# Editing a nanobody against a CARD domain-containing protein

The target was a CARD domain-containing protein from Percomorphaceae.

Target sequence: MFDMKGEGDLKKARSGFVGGISEPVVKSLLDKLLEKKVITDSERESVDTKQNREDKARLVIDTVRKKGEAASSDMIEVLCELDPSLCEHLGLE

Starting nanobody, numbered sequentially along its chain: EVQLVESGGGLVQTGDSLRLSCAASGSSSTFLSMAWFRQAPGKQRELVARVSLRGNTDYADFAKVRFTISRDTAKQTVYLQMSSLRPEDTAVYYCAVANARNDYWGQGTQVTVSS

Nothing was measured experimentally; all structures and effects on binding are computational predictions.

## 1. L32V

The first edit shortened the binder's L32, in CDR1. The starting design had no reliable pose on the target, so no contacts could be assigned to this leucine.

In this binder, L32V was predicted to reduce binding. The variant also lacked a dependable pose, leaving no structural explanation, and the starting design remained the best so far.

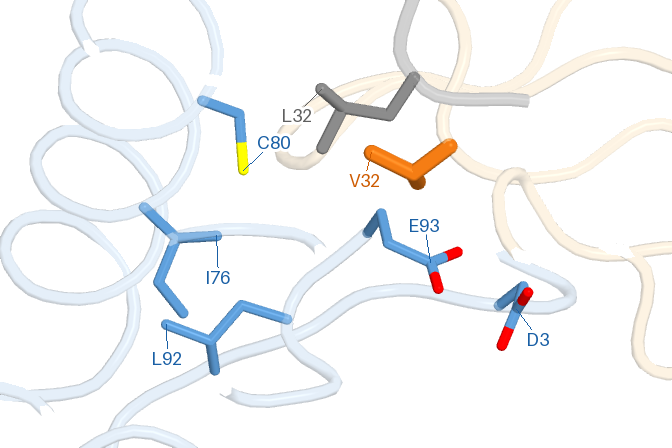
L32V near target I76, C80 and E93, with the old side chain gray, the new one orange and the target's residues blue, as in all the close-ups. Throughout, dashed lines are the polar contacts of just the one model drawn; the description keeps to bonds found in a majority of the models.

## 2. S33L + A100L

Leucines replaced two small binder residues, S33 in CDR1 and A100 in CDR3. Neither had established partners on the target.

The pair hurt predicted binding and was dropped. The added hydrophobic bulk produced no well-defined complex, and the effects of the two edits could not be separated.

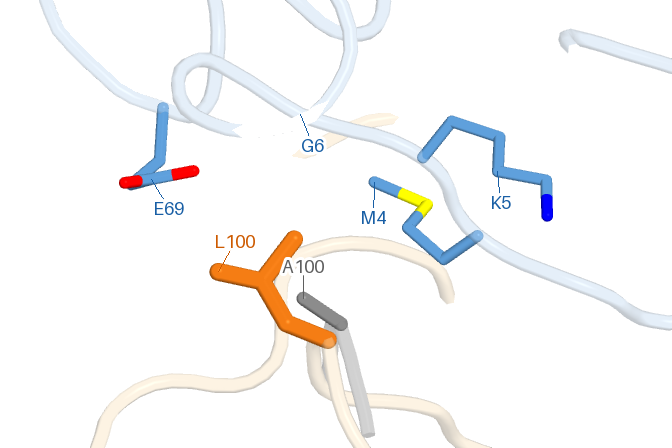
A100L near target M4, K5 and E69, with the old binder overlaid on the new pose.

## 3. A100H

This variant changed A100 alone, putting an imidazole ring in place of its methyl group. The alanine's contacts were still unknown.

Predicted affinity was lower than for the starting design, which was retained. The position may have had little room for a larger side chain, but the pose remained too uncertain to show this.

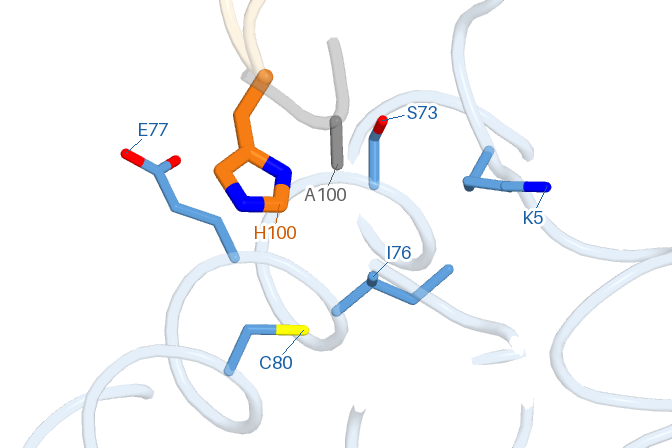
A100H near target K5, S73 and E77.

## 4. S29F + A100S

The binder's S29, in CDR1, became aromatic, while A100 gained a hydroxyl. Neither original residue had a known place on the target.

Together the edits reduced computed binding and were discarded. With no trustworthy pose, the loss could not be traced to either one.

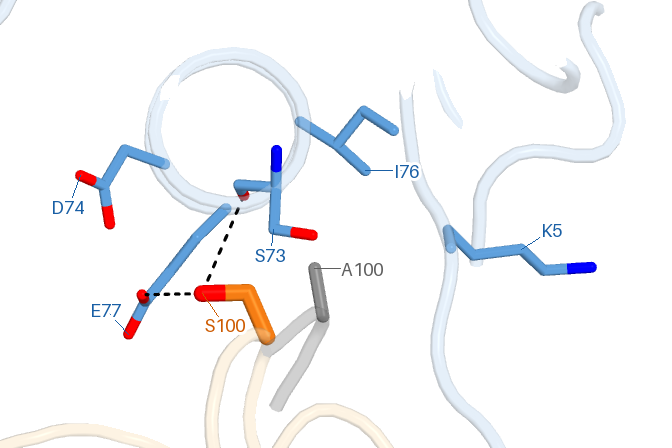
A100S near target K5, S73 and E77.

## 5. N99T + D103E

Both edits lay in CDR3, at binder residues with no defined contacts. One exchanged an amide for a β-branched alcohol, and the other lengthened an acidic side chain by one carbon.

The pair helped predicted binding and became the best design so far. A clear pose emerged, in which the binder's T99 lay against the target's helical E77 and formed a hydrogen bond with it. The binder's E103 rested on target F2, in the N-terminal loop. A hydroxyl suits a carboxylate partner, and the extra methylene may have helped glutamate reach the ring, although neither edit was tested alone.

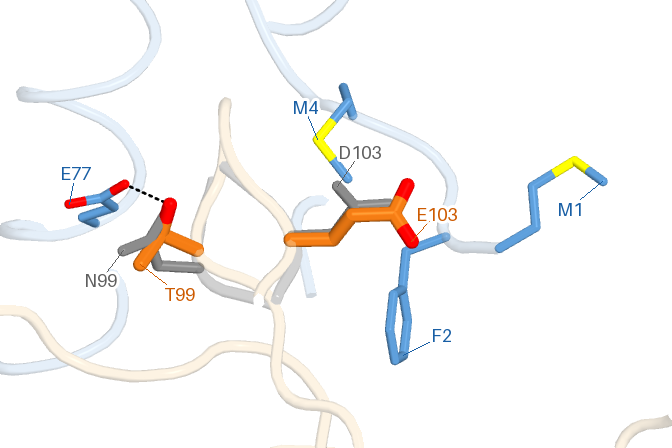
N99T + D103E with target F2, M4 and E77.

## 6. T30I

The binder's T30, in CDR1, only grazed the target's E77 and E81. Isoleucine kept its β-branching but offered more hydrocarbon and no hydroxyl.

Computed affinity was higher than for the best design so far, and T30I was carried forward. I30 settled against target E81, and elsewhere the binder's E103 gained a hydrogen bond to the backbone of target F2. Glutamate has a nonpolar stalk beneath its charged tip, which the larger side chain probably covered better.

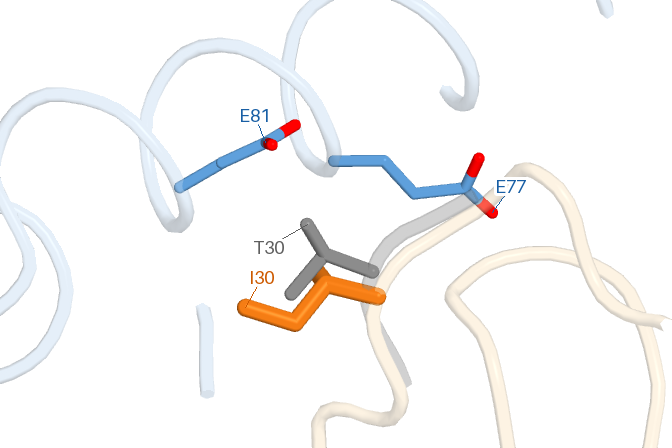
T30I beside target E77 and E81.

## 7. A96P

The binder's A96, at the base of CDR3, lay against the target's F2. Proline closed its side chain into a ring with the backbone.

In this binder, A96P was predicted to reduce binding sharply, and it was not kept. P96 still touched F2, so the contacts did not explain the loss. Proline lacks an amide hydrogen and restricts backbone angles, and it may have disturbed the strand leading into CDR3.

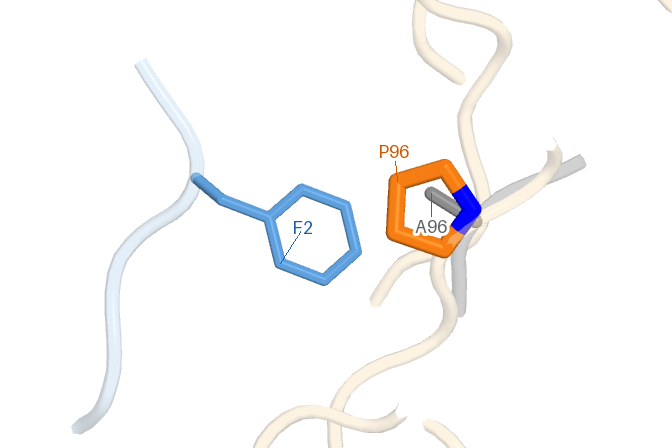
A96P beside target F2.

## 8. N102G

The binder's N102, in CDR3, made only a glancing contact with the target's M4. Glycine removed its side chain altogether.

The edit badly hurt predicted binding and was rejected. The variant no longer had a defined pose, a large effect for so marginal a contact. Asparagine may have helped shape the loop, or glycine may have left it too flexible.

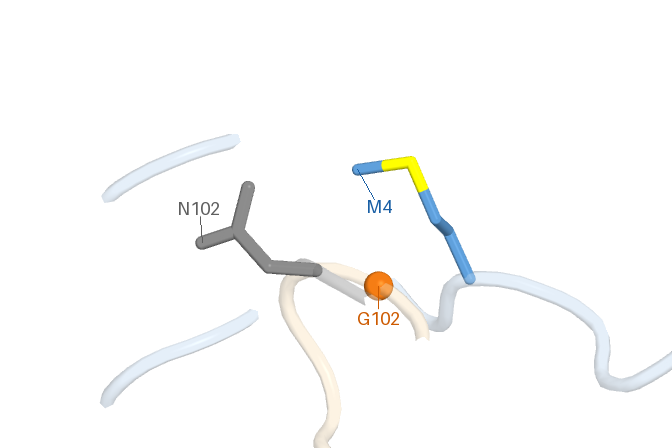
N102G near target M4.

## 9. L32Y

In the best design so far, the binder's L32 nestled against the target's C80 and its C-terminal E93. Tyrosine put a larger, rigid ring there.

Predicted affinity was far lower, the pose became unreliable, and leucine stayed. Since the smaller valine had also fared worse, albeit in the starting design, the site seemed to suit leucine's particular size and shape.

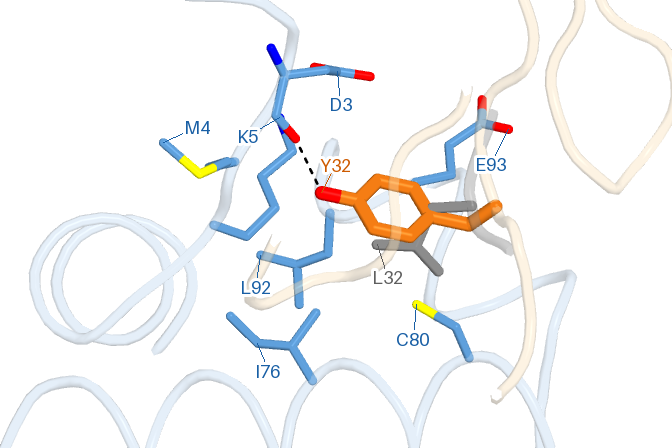
L32Y near target I76, C80 and E93.

## 10. L32Y + R54F

This variant combined tyrosine at binder position 32, where leucine touched target C80 and E93, with phenylalanine at position 54 in CDR2. The binder's R54 stretched across target P84, S85, E88 and E93. It formed a salt bridge with E88 and, through its backbone, a hydrogen bond to E93.

The combination greatly reduced computed binding, gave no dependable pose and was set aside. L32Y had caused a large loss by itself, so the result revealed little about R54F.

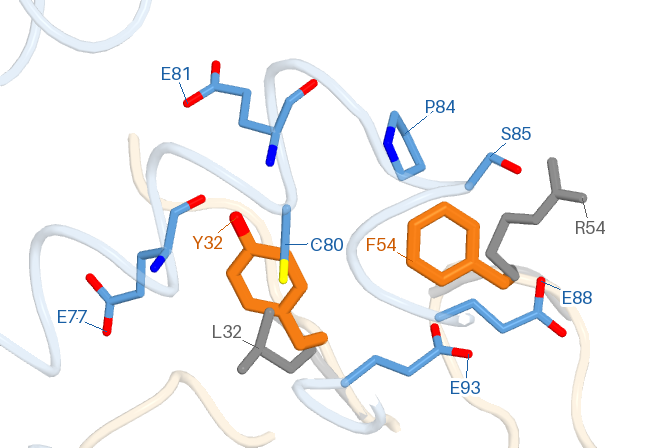
L32Y + R54F overlaid on the earlier design's pose, near target C80, P84, E88 and E93.

## 11. R54S

Here R54 alone was changed, to a small, neutral serine. The arginine had supplied the salt bridge to target E88 and contacts with P84, S85 and E93.

The edit helped predicted binding and joined the best design so far. S54 gave up the salt bridge but kept the contact with target P84 and the backbone hydrogen bond to E93, and its hydroxyl added another bond to E93. Elsewhere, the binder's L32 gained contact with target E77, while hydrogen bonds were lost from binder S29 to target E77, from the L53 backbone to target E93, and from E103 to the target's F2 backbone.

An exposed salt bridge can be worth little once the costs of shedding water and immobilizing a long side chain are paid. Serine may have allowed a better overall fit.

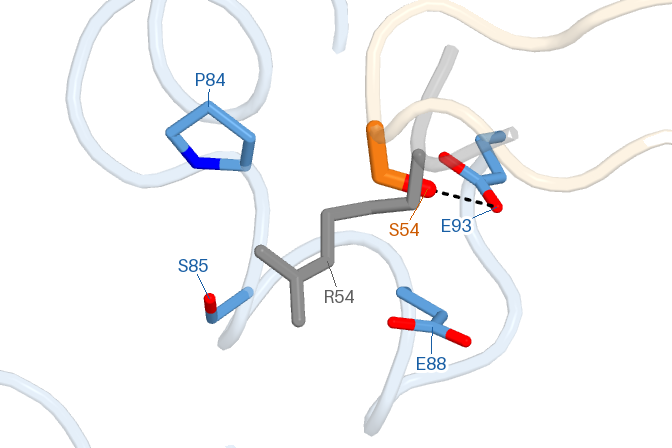
R54S with target P84, E88 and E93.

## 12. S54P + T99V

Both edits removed a hydroxyl from the binder. S54 touched target P84 and bonded to E93 through its side chain and backbone, whereas T99 by now only brushed target M4 and E77.

Modelled affinity was far lower than for the best design so far, which was retained. No clear pose survived. Proline can donate neither a side-chain nor a backbone hydrogen bond, which could have cost the hold on E93, but valine may also have contributed.

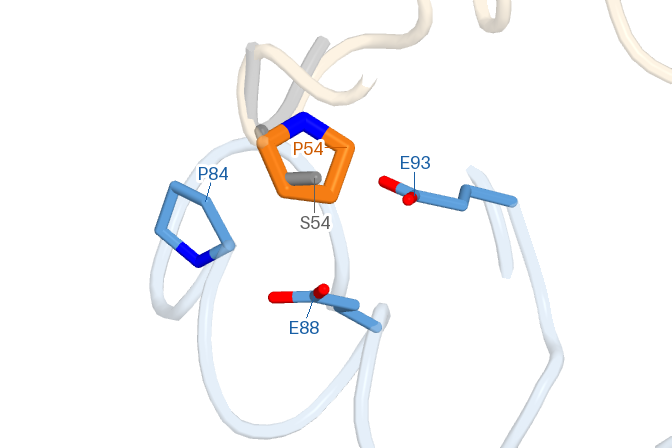
S54P overlaid on the earlier design's pose, near target P84, E88 and E93.

## 13. I30Y + A100D

Tyrosine replaced the binder's I30, which lay on target E77 and E81, and aspartate replaced A100. That alanine was tucked against target K5, S73 and E77, with its backbone hydrogen-bonded to the K5 backbone and to E77.

In this binder, the pair was predicted to reduce binding severely, and neither edit was kept. The pose became uncertain. Aspartate would have brought both bulk and negative charge close to E77, and a cramped site would fit the earlier losses in variants with leucine, histidine or serine there. The tyrosine's share remained unknown.

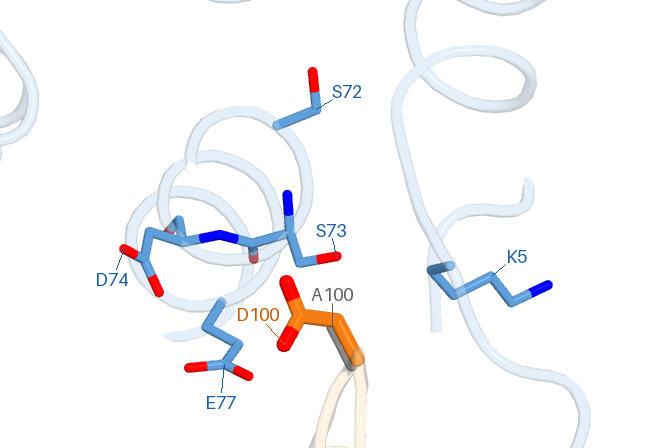
A100D overlaid on the earlier design's pose, near target K5, S73 and E77.

## 14. R101F

The binder's R101, in CDR3, rested on the target's helical A70 and S73. Phenylalanine replaced its flexible, positively charged side chain with a neutral ring.

The edit strongly hurt predicted binding, left the pose unresolved and was discarded. Arginine probably suited this patch because it could lie along the helix while bringing its charge near the target's E69.

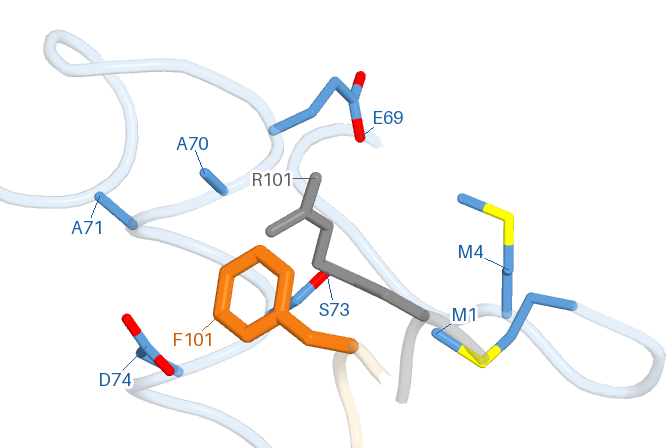
R101F near target E69, A70 and S73.

## 15. S52G + S54E

Two CDR2 serines were changed together. The binder's S52 touched and hydrogen-bonded to target E93, while S54 bonded to the same residue and lay against P84.

Predicted affinity was far lower, with no credible pose, and both serines stayed. The new glutamate may have been repelled by target E88 and E93, and glycine may have loosened the loop. The variant could not distinguish these possibilities.

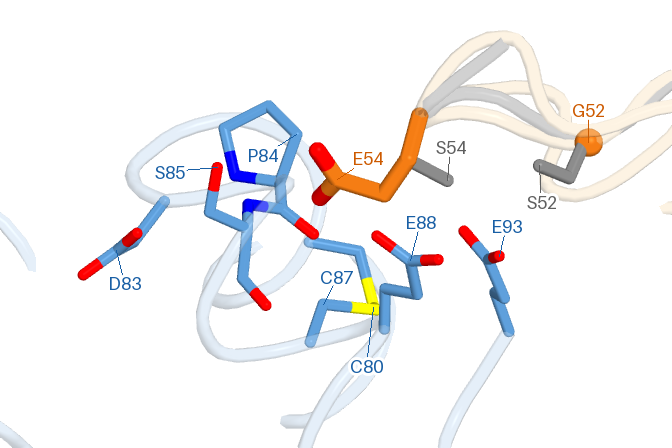
S52G + S54E overlaid on the earlier design's pose, near target P84, E88 and E93.

## 16. S33Q + S52F

Larger residues replaced the binder's S33, which touched target F2, and S52, which contacted and hydrogen-bonded to target E93.

Together the edits boosted predicted binding and became the best design so far. Q33 remained against F2, and the binder's framework residue F37 now reached that ring too. F52 lay against E93 without a hydrogen bond, and the bond from the binder's S54 backbone to E93 also disappeared. Fuller enclosure of F2 may have outweighed these losses, though neither edit could be credited alone.

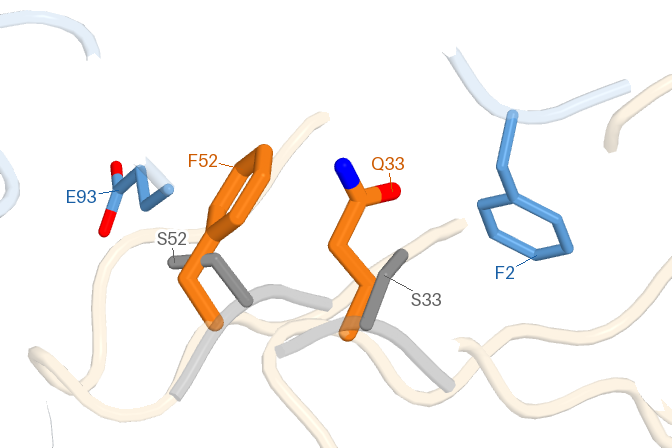
S33Q + S52F with target F2 and E93.

## 17. F52S + D58E

The binder's F52, which lay against target E93, reverted to serine. D58, a CDR2 residue with no persistent target contact, became glutamate.

The pair left predicted binding about the same, so the best design so far stood. E58 found no stable partner. S52 and the S54 backbone regained their hydrogen bonds to target E93, and the binder's L32 and Q33 also touched it, but binder F37 lost contact with target F2. These changes may have offset each other, and they suggested that a ring at position 52 was not essential.

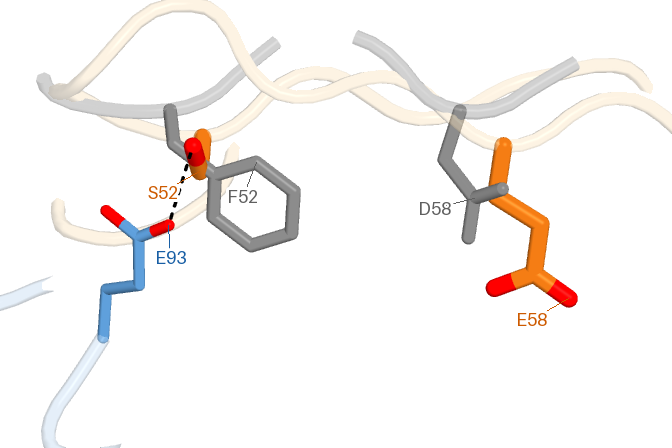
F52S + D58E with target E93.

## The final design

The best design overall was variant 16, which carried T30I + S33Q + S52F + R54S + N99T + D103E. It had a well-defined modelled interface and was predicted to bind far better than the starting nanobody.

Final sequence: EVQLVESGGGLVQTGDSLRLSCAASGSSSIFLQMAWFRQAPGKQRELVARVFLSGNTDYADFAKVRFTISRDTAKQTVYLQMSSLRPEDTAVYYCAVATARNEYWGQGTQVTVSS

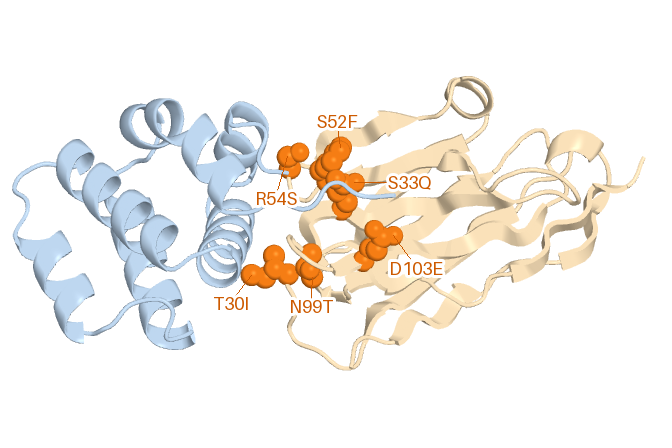
The final complex, with the target pale blue, the binder pale orange and the side chains that differ from the start as orange spheres.

## What the predictions favored

At the target's N-terminus, the predictions favored enclosing F2. The binder's Q33, A35, F37, A96, A98 and E103 surrounded it with small alanines, an aromatic ring and the stalks of longer polar residues.

Along the target's helical surface, they favored aliphatic side chains: binder I30 on E77 and E81, L32 on E77 and C80, and L53 on C80. A small A100 sat close enough for its backbone to bond with target K5 and E77. The binder's R101 supplied a long, positive side chain that lay on target S73 and, in the final model, formed a salt bridge with E69.

At the acidic C-terminal end, they favored neutral hydrogen-bond donors, with binder S54 bonding to target E93 and binder N56 to target E88. Serine outperformed arginine at position 54, while position 52 appeared to accept either serine or phenylalanine.

The clearest edits to avoid were valine or tyrosine at binder position 32, proline at 96, histidine at 100, phenylalanine at 101 and glycine at 102, each of which lowered predicted binding on its own. Proline at 54 and acidic residues at 54 or 100 also looked unfavorable, but were tested only alongside other edits.